# Reading an Antibody Interface on a GerMN Domain, One Mutation at a Time

The target is a GerMN domain-containing protein from Clostridioides difficile, a spore-forming gut bacterium. The binder is an antibody Fv, made of one heavy and one light variable domain. Every structure and every binding outcome described here comes from calculation; none was tested in the laboratory.

Target sequence: MYSFDVDKTDLIENKVDLNKIDENTLFEELQKLKVVPESAKLNSFTTKDIDGVKTGILDVSSDFTKSNLGSDAETLMLDSVARTYIKNMNVEQIKITVDGSNYESGHIVLEEGDYLK

Starting design: VH: DVQLQESGPSLVKPSQTLSLTCSVTGDAIKVYLTSWIRKFPGNRLEYMGYVSKGGLRNYNPSLKSRISITRDTSKNQYYLDLNSVTTEDTATYYCANSFLGYWGQGTLVTVSA VL: DIVLTQSPATLSVTPGNSVSLSCRASQSVSNNLHWYQQKSHESPRLLIKFASRSLSGIPSRFSGSGSGTDFTLSINSVETEDFGMYFCQQDMFGPHTFGGGTKLEIK

Structure prediction before any mutation:
Amino acid sequence: MYSFDVDKTDLIENKVDLNKIDENTLFEELQKLKVVPESAKLNSFTTKDIDGVKTGILDVSSDFTKSNLGSDAETLMLDSVARTYIKNMNVEQIKITVDGSNYESGHIVLEEGDYLK
Amino acid sequence: DVQLQESGPSLVKPSQTLSLTCSVTGDAIKVYLTSWIRKFPGNRLEYMGYVSKGGLRNYNPSLKSRISITRDTSKNQYYLDLNSVTTEDTATYYCANSFLGYWGQGTLVTVSA
Amino acid sequence: DIVLTQSPATLSVTPGNSVSLSCRASQSVSNNLHWYQQKSHESPRLLIKFASRSLSGIPSRFSGSGSGTDFTLSINSVETEDFGMYFCQQDMFGPHTFGGGTKLEIK
Repeated sequence: MYSFDVDKTDLIENKVDLNKIDENTLFEELQKLKVVPESAKLNSFTTKDIDGVKTGILDVSSDFTKSNLGSDAETLMLDSVARTYIKNMNVEQIKITVDGSNYESGHIVLEEGDYLK
Repeated sequence: DVQLQESGPSLVKPSQTLSLTCSVTGDAIKVYLTSWIRKFPGNRLEYMGYVSKGGLRNYNPSLKSRISITRDTSKNQYYLDLNSVTTEDTATYYCANSFLGYWGQGTLVTVSA
Repeated sequence: DIVLTQSPATLSVTPGNSVSLSCRASQSVSNNLHWYQQKSHESPRLLIKFASRSLSGIPSRFSGSGSGTDFTLSINSVETEDFGMYFCQQDMFGPHTFGGGTKLEIK
């Protein structure tokens, strides 16, 4: 599991014992670590091969974008989420969408070809 | 500690591309976000944009049509390209890690015919 | 763009006296306001992040306060090494913006 530390400008690895490791338990644990807002929901997680790269498509609810973070801290948050799923879900990169659309938070916009690694 | 160092040409002609390199040494693992900032004559600072170690980029909209910030994580190097420069782009250019407050020494780039 | 208005533009002080530097944002930036010092011929140095958090190694005479739109950097008992430029910077909204700076100089 990965969280972020704005004081260190870095991600923090958290060793967490889960009874079951899947897209839902990872999402819930990120909420416990306060990486992801508690009000956010995971709509779906799917995998596909994009140009030979195994990609996780993480679709989240709009509350995911409603953190009270500045843009630099939001970047760390997004990379924390991506690295958590990459480490645990056998994918090489992550695409985050919001209710089926491209990620847009008012600070950060991820376009169709933007992936997190 | 972390050290950042800007390098590149000190003189660029109008309409050319300004290309700068930020080299990170020391405890480079601490540098997750690398920003480019420039200081114009008269002490005005402008935030140009950043790239994360994970590849996420964010540019100042006023520069978005002309700017590219890229990275080579294997070399701990970060690159700024600014296209179609004019004399108004004359400034001291810094690379920085904003959260940790590490800044390079800055490099003066003059745009002149 | 968020405009940060720093005042005064120049502040003359005798060493040993205390000063306050103001930064006003054109709209709320919550606590996403940071203070930098830049001495002549040096790069900027981060003093205070998130309005009030001092970095390790920053003298305790520097302190920050405020939230929303009104922010203050306080320097208790100014020392001769403190003279130079001070900038505020916000990162709540893109693009990140800097204030015009306050020059702290010897009276």

Residues are numbered sequentially along each chain shown, so antibody numbers may differ from standard schemes.

In the starting model, the antibody sits over a target helix running from about Ser71 to Arg83, a neighboring strand (Thr9 to Leu11) and nearby loops. On the heavy chain, Leu33 rests against target Asp72 and Thr75, while Leu56 reaches a greasy patch that includes target Leu78, Leu110 and Leu116. Heavy Tyr32 and Ser52 hydrogen-bond to target Asp79, and heavy Phe99 covers target Val6, Thr9 and Leu76. The light chain adds a salt bridge from Arg53 to target Asp7 and a hydrogen bond from His96 to target Ser71. One feature looks awkward: light Asp91 lies close to target Asp72, and both are negatively charged.

## 1. Heavy L33W

The first variant changes Leu33 in CDR-H1 of the heavy chain to tryptophan. The leucine lies against target Asp72 and Thr75, at the center of the interface.

Predicted affinity falls, and the starting design remains the current lead. The model does not settle on a reliable position for Trp33. One possible reason is size: the much larger side chain may not fit comfortably among these neighbors.

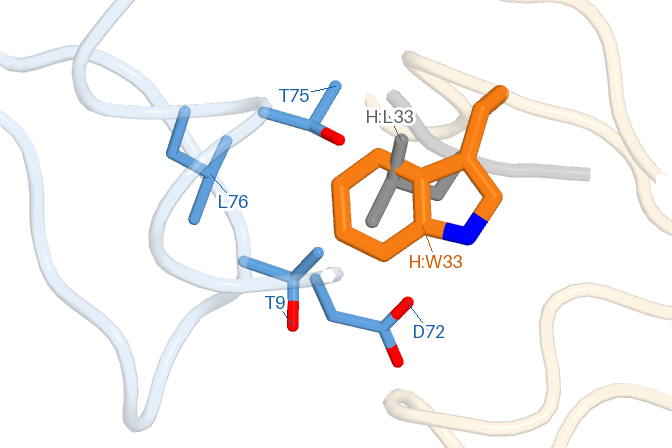
Heavy L33W near target Thr9, Asp72, Thr75 and Leu76, with the old side chain in gray, the new one in orange and the target's residues in blue. Throughout, dashed lines are the polar contacts of just the one model drawn; only those that persist from model to model count as bonds in the text.

## 2. Heavy F99L

This variant shortens Phe99 in CDR-H3 of the heavy chain to leucine. The phenylalanine makes broad contact with target Val6, Thr9, Asp72, Ala73 and Leu76.

Predicted binding is essentially unchanged, so the current lead stays as it is. Leu99 keeps only the contact with target Asp72, and light Phe93 loses its contact with target His107. Leucine is smaller and lacks the aromatic ring, which fits the reduced coverage, but the contacts do not explain why the loss costs so little.

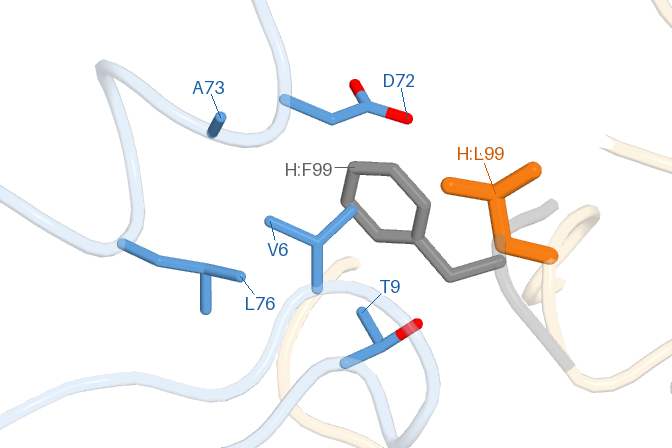
Heavy F99L beside target Val6, Thr9, Asp72, Ala73 and Leu76.

## 3. Light H96N

Here His96 in CDR-L3 of the light chain becomes asparagine. The histidine hydrogen-bonds to target Ser71, near the start of the helix.

Predicted affinity rises, and this variant becomes the current lead. Asn96 keeps the hydrogen bond to Ser71, as a smaller polar side chain plausibly can. Around it, light Asp91 gains contact with target Gly70 and light Met92 with target Asn68, while heavy Phe99 loses target Leu76 and light Phe93 loses target His107. This mixed exchange does not clearly account for the gain.

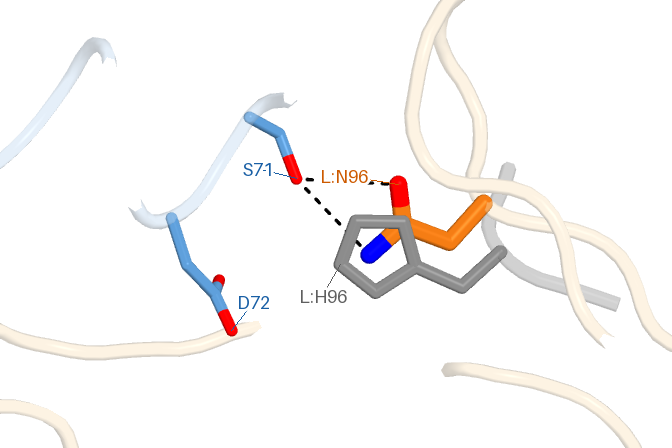
Light H96N near target Ser71 and Asp72.

## 4. Heavy K53F/G55E

Two CDR-H2 mutations on the heavy chain come together: Lys53 to phenylalanine and Gly55 to glutamate. Neither original residue has a steady contact with the target.

The pair leaves predicted binding about where it was, and the current lead is kept. Phe53 now lies against target Arg83, while Glu55 only grazes target Tyr115 and Lys117. The backbone of heavy Gly54 gains a hydrogen bond to target Asp79, but heavy Tyr32 loses both its hydrogen bond and its packing there. On the light chain, Lys49 gains contact with target Asp7, and Asp91 trades its packing on target Gly70 for a backbone hydrogen bond to Ser71. The gains and losses may roughly cancel.

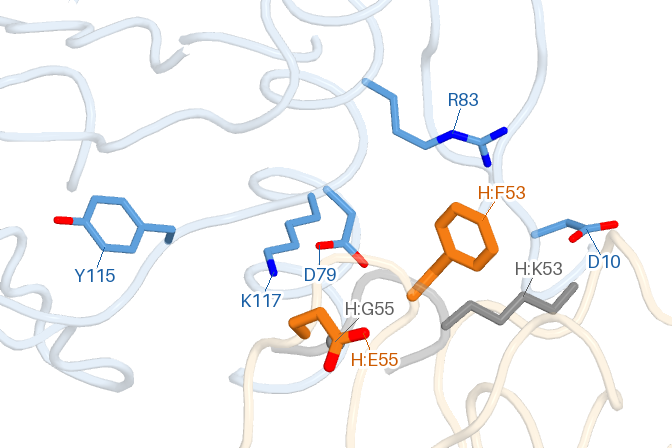
Heavy K53F/G55E near target Asp10, Asp79, Arg83, Tyr115 and Lys117.

## 5. Heavy S98N

Ser98, in CDR-H3 of the heavy chain, is replaced by asparagine. The serine makes only slight contact with target Asp72.

There is no real change in predicted affinity, and the current lead stands. The longer Asn98 reaches target Thr9, while neighboring heavy Phe99 gives up target Ala73. One small contact may simply have been exchanged for another.

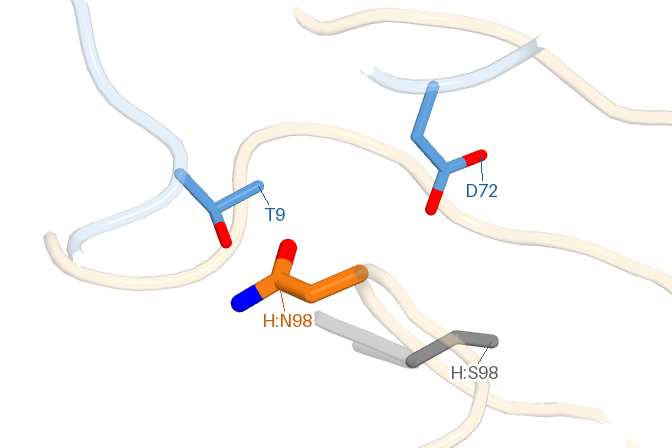
Heavy S98N beside target Thr9 and Asp72.

## 6. Heavy N97S

The next variant turns Asn97, also in heavy CDR-H3, into serine. The asparagine has no steady contact with the target.

Predicted binding holds level, and the current lead is not replaced. Ser97 does not engage the target either, though heavy Phe99 regains target Leu76. A swap between two polar residues away from direct contact would be expected to matter little.

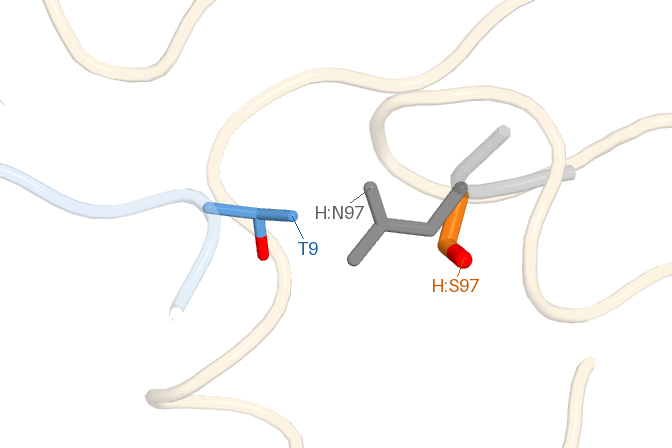
Heavy N97S, with target Thr9 shown nearby.

## 7. Heavy Y32F/Light N96T

This variant joins two mutations on different chains. Heavy Tyr32, in CDR-H1, becomes phenylalanine; the tyrosine packs against target Leu11, Leu76 and Asp79 and hydrogen-bonds to Asp79. Light Asn96, which hydrogen-bonds to target Ser71, becomes threonine.

Predicted affinity drops, and the current lead is retained. Phe32 keeps only target Leu76, and Thr96 has just a faint contact with Ser71. Phenylalanine lacks tyrosine's hydroxyl, so it cannot replace the side-chain hydrogen bond to Asp79. The drop may reflect either loss or both, since the two changes were made together.

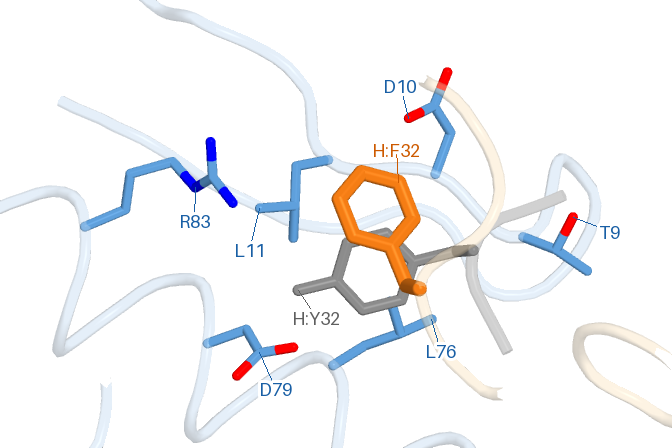
Heavy Y32F near target Thr9, Asp10, Leu11, Leu76, Asp79 and Arg83.

## 8. Heavy G54T/Light R53Q

Heavy Gly54, in CDR-H2, becomes threonine, and light Arg53, in CDR-L2, becomes glutamine. The glycine only brushes target Asp79 and Lys117; the arginine forms a salt bridge with target Asp7.

The combined effect is neutral, so the current lead carries on unaltered. Thr54 hydrogen-bonds to and packs against Asp79, while Gln53 has little contact with Asp7. Glutamine is uncharged and cannot form a salt bridge, so a gain on one chain may be offsetting a loss on the other.

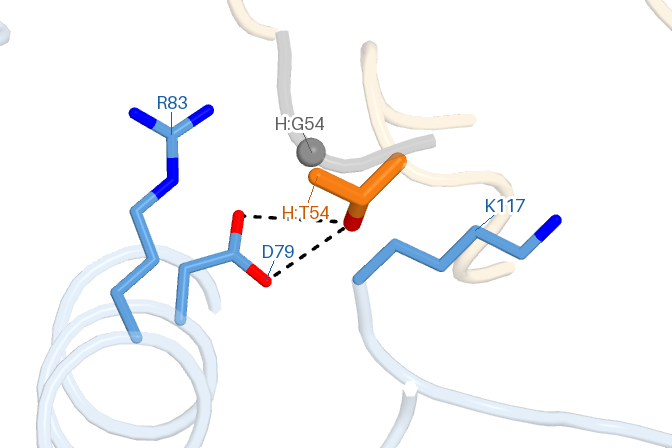
Heavy G54T beside target Asp79, Arg83 and Lys117.

## 9. Heavy Y32F/Y50N

Heavy Y32F returns, now with Tyr50 of CDR-H2 changed to asparagine. Tyr32 has the contacts described in section 7; Tyr50 hydrogen-bonds to and packs against target Thr75.

This time predicted binding is about the same, and the current lead remains. Phe32 lies against target Asp10, Leu11 and Arg83, and Asn50 hydrogen-bonds to target Asp72. Heavy Tyr47 and Ser98 also gain hydrogen bonds to Asp72, and light Lys49 packs against target Asp7. These new polar contacts may compensate for those lost. The result also shows that Y32F does not lower the prediction in every combination.

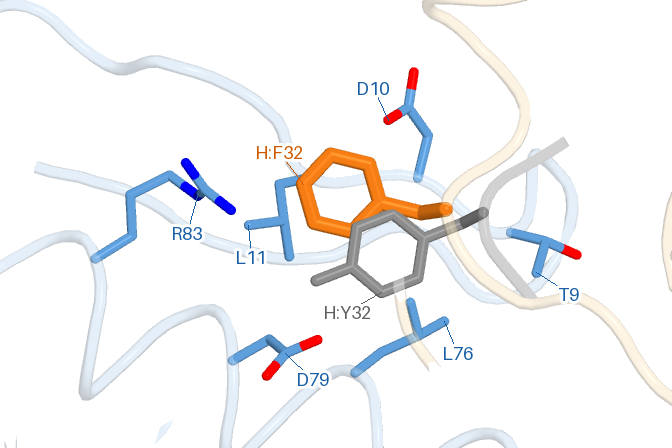
Heavy Y32F near target Thr9, Asp10, Leu11, Leu76, Asp79 and Arg83.

## 10. Light F50W

Phe50, in CDR-L2 of the light chain, is enlarged to tryptophan. The phenylalanine packs against target Val6.

The prediction barely moves, and the current lead keeps its place. Trp50 still covers Val6, as another large aromatic residue reasonably might. Heavy Phe99 gains target Leu76, and the side chain of light Asp91 gains a hydrogen bond to the backbone of target Ser71, without a visible benefit in the prediction.

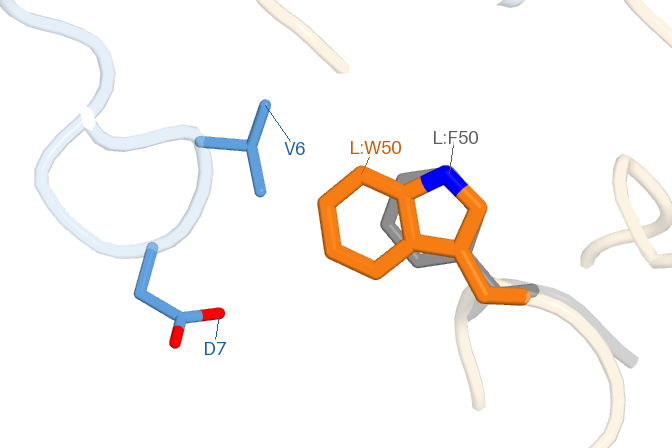
Light F50W beside target Val6 and Asp7.

## 11. Heavy L56A/Light F93E

Heavy Leu56, in CDR-H2, is cut back to alanine, and light Phe93, in CDR-L3, becomes glutamate. The leucine packs against target Thr75, Leu78, Leu110 and Leu116; the phenylalanine makes weak contact with target Gly106 and His107.

Predicted binding is reduced, and the current lead is unchanged. Neither new side chain is placed with confidence. Alanine offers far less apolar surface to the leucine patch, a likely contributor, though the glutamate may share the blame.

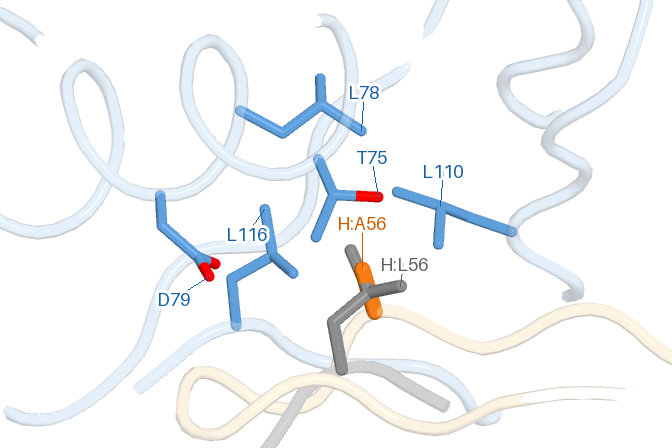
Heavy L56A near target Thr75, Leu78, Asp79, Leu110 and Leu116.

## 12. Heavy L33W/Light D91N

Heavy L33W is tried again, now on the current lead and together with light Asp91 to asparagine in CDR-L3. Leu33 packs against target Asp72 and Thr75. Asp91 touches target Gly70 and shares a backbone-to-backbone hydrogen bond with Ser71, but its negative charge sits near that of Asp72.

Predicted affinity improves, and the double variant becomes the current lead. Trp33 is now placed against target Thr9, Asp72, Thr75 and Leu76. Asn91 keeps its backbone link to Ser71 and adds a hydrogen bond to Asp72. Light Asn96 also hydrogen-bonds to Asp72, although heavy Asn58 loses its bond to the backbone of target His107. Replacing a negative charge with a neutral amide probably eases repulsion, but D91N was not tested alone, so the gain belongs to the pair.

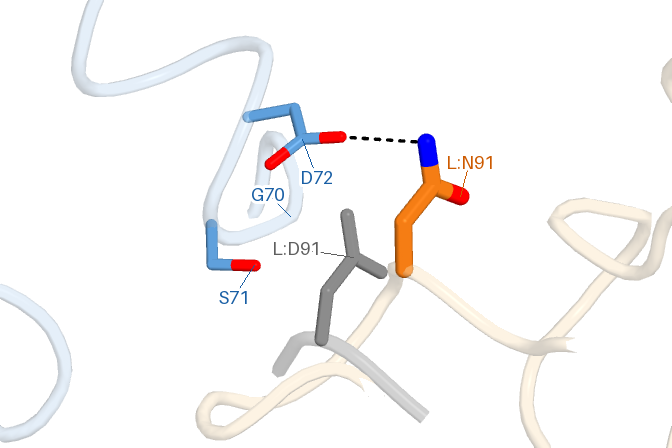
Light D91N near target Gly70, Ser71 and Asp72.

## 13. Heavy L56I

Heavy Leu56 is mutated once more, this time to isoleucine. It packs against target Thr75, Leu78, Leu110 and Leu116.

Predicted binding is improved, and the variant becomes the current lead. Ile56 keeps all four contacts, as expected from an apolar residue of similar size. Heavy Tyr50 also gains packing and a hydrogen bond with target Asp72, and heavy Tyr32 reaches target Thr9. Whether these neighboring changes cause the gain is uncertain.

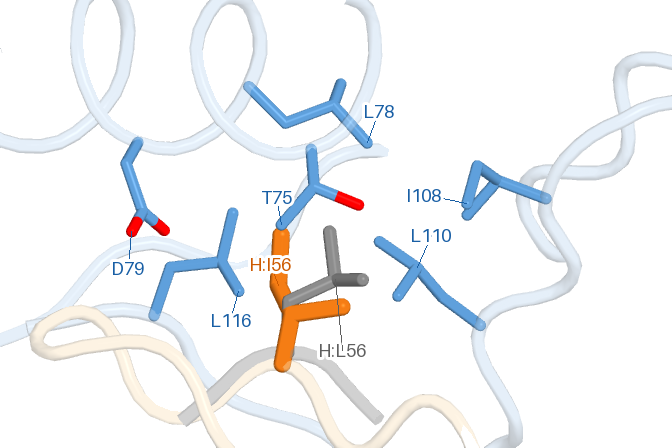
Heavy L56I near target Thr75, Leu78, Asp79, Ile108, Leu110 and Leu116.

## 14. Heavy K53F/G54T

Two CDR-H2 mutations seen earlier with other partners now appear together. Heavy Lys53 touches target Asp79, Arg83 and Lys117 only lightly. The backbone of heavy Gly54 hydrogen-bonds to Asp79 and to the backbone of Lys117.

The prediction moves up, and this variant becomes the current lead. Phe53 packs against target Thr9, Asp10, Leu11, Leu76 and Asp79. Thr54 keeps the backbone bonds, adds a side-chain hydrogen bond to Asp79 and packs against Asp79, Arg83, Leu116 and Lys117. Heavy Ser98 gains contact with Thr9, while heavy Tyr32 loses Thr9, Asp10 and Leu11. The larger apolar and polar surfaces plausibly help, but their separate shares are unknown.

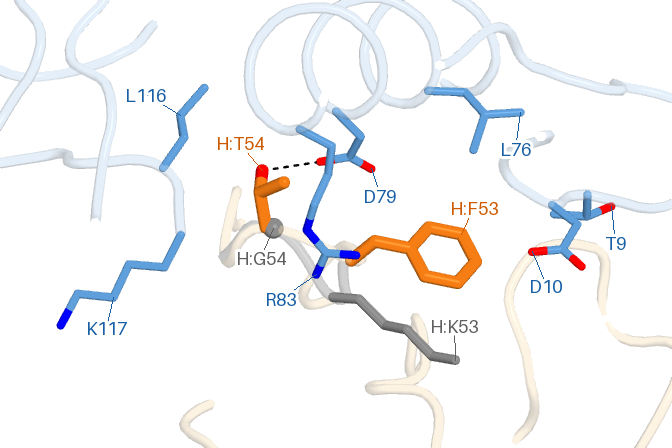
Heavy K53F/G54T near target Thr9, Asp10, Leu76, Asp79, Arg83, Leu116 and Lys117.

## 15. Heavy Y50Q/I56Y

This variant changes heavy Tyr50 to glutamine and heavy Ile56 to tyrosine. Tyr50 hydrogen-bonds to and packs against target Thr75; Ile56 fills the patch formed by Thr75, Leu78, Leu110 and Leu116.

Predicted affinity falls sharply, and the current lead is kept. Gln50 makes only slight contact with target Asp72. Tyr56 hydrogen-bonds to the backbone of target Val109 and packs against Leu110 and Asp114, but loses Thr75, Leu78 and Leu116. Heavy Thr54 and Ser98 lose contacts too. The bulkier, more polar tyrosine may suit the leucine patch poorly, though the loss of Tyr50 could matter as well.

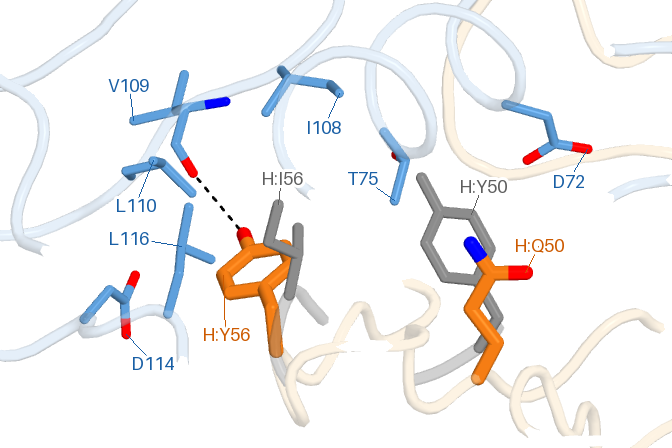
Heavy Y50Q/I56Y near target Asp72, Thr75, Ile108, Val109, Leu110, Asp114 and Leu116.

## 16. Heavy W33Y/F99S

Heavy Trp33 becomes tyrosine and heavy Phe99 becomes serine. Trp33 packs against target Asp72, Thr75 and Leu76, whereas Phe99 now makes only slight contact with target Thr9.

The outcome is a reduction in predicted binding, and the current lead survives. Tyr33 packs against Thr9 alone, and Ser99 merely skims target Lys8 and Thr9. The smaller aromatic ring at position 33 covers less of the helix, which may explain part of the decline; the serine's share cannot be separated.

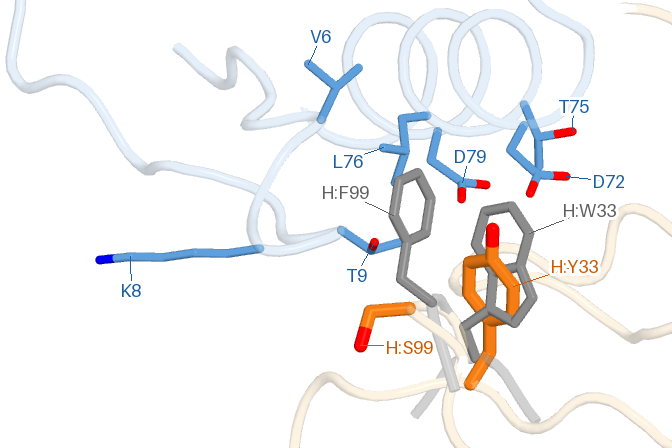
Heavy W33Y/F99S near target Val6, Lys8, Thr9, Asp72, Thr75, Leu76 and Asp79.

## 17. Heavy G55E/Light M92Y

Heavy Gly55, which has no steady target contact, becomes glutamate. Light Met92, in CDR-L3, becomes tyrosine; the methionine packs against target Gly70 and shares a backbone-to-backbone hydrogen bond with Ser71.

Predicted binding is unchanged within the resolution of the comparison, so the current lead is not replaced. Glu55 makes only faint contact with target Lys117. Tyr92 keeps the methionine's contacts and adds packing and a backbone hydrogen bond to target His107. The contacts do not show why these additions bring no gain.

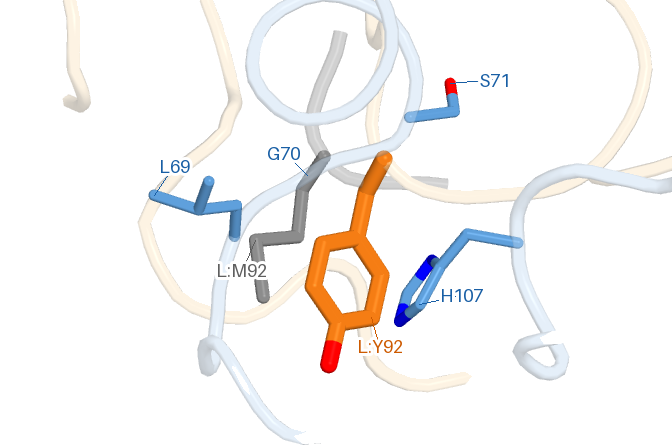
Light M92Y near target Leu69, Gly70, Ser71 and His107.

## The best design

The overall best is the variant from section 14, which carries heavy L33W, K53F, G54T and L56I with light D91N and H96N. Its predicted affinity is far better than that of the starting design, and its modelled interface is confident.

Best design: VH: DVQLQESGPSLVKPSQTLSLTCSVTGDAIKVYWTSWIRKFPGNRLEYMGYVSFTGIRNYNPSLKSRISITRDTSKNQYYLDLNSVTTEDTATYYCANSFLGYWGQGTLVTVSA VL: DIVLTQSPATLSVTPGNSVSLSCRASQSVSNNLHWYQQKSHESPRLLIKFASRSLSGIPSRFSGSGSGTDFTLSINSVETEDFGMYFCQQNMFGPNTFGGGTKLEIK

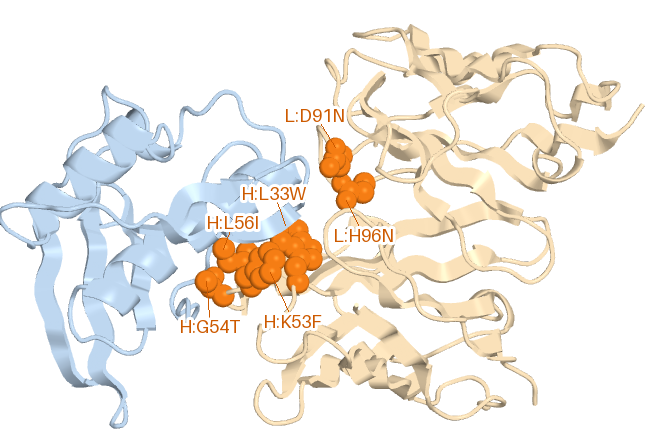
The whole complex, with the target in pale blue, the binder in pale orange and the side chains that differ from the start as orange spheres.

## What this target wants from a binder

The predictions favor a heavy chain that covers the helix and the leucine patch with well-matched apolar side chains. Position 56 wants a mid-sized aliphatic residue: isoleucine improves on leucine by itself, while alanine and tyrosine appear only in weaker pairs. At position 33, tryptophan is favored only in the right setting. It does poorly in the starting design but well alongside light D91N in a later lead, and tyrosine with F99S is worse.

Phenylalanine at heavy 53 and threonine at heavy 54 are favored together, covering the strand and engaging Asp79; with other partners, each is neutral. Heavy Tyr50 is best treated with caution, since its asparagine and glutamine variants also carried other mutations. Heavy 99 tolerates leucine, while serine there remains unresolved.

On the light chain, asparagine suits position 96, and a neutral polar residue at 91 is a sensible partner for target Asp72. Avoid placing negative charge beside that aspartate, and avoid shrinking or overfilling the leucine patch. Light Arg53 offers a charge-matched contact with target Asp7, though losing it alongside G54T was neutral. Above all, the predictions favor judging a mutation in its surroundings, because the same change can fare differently as its neighbors change.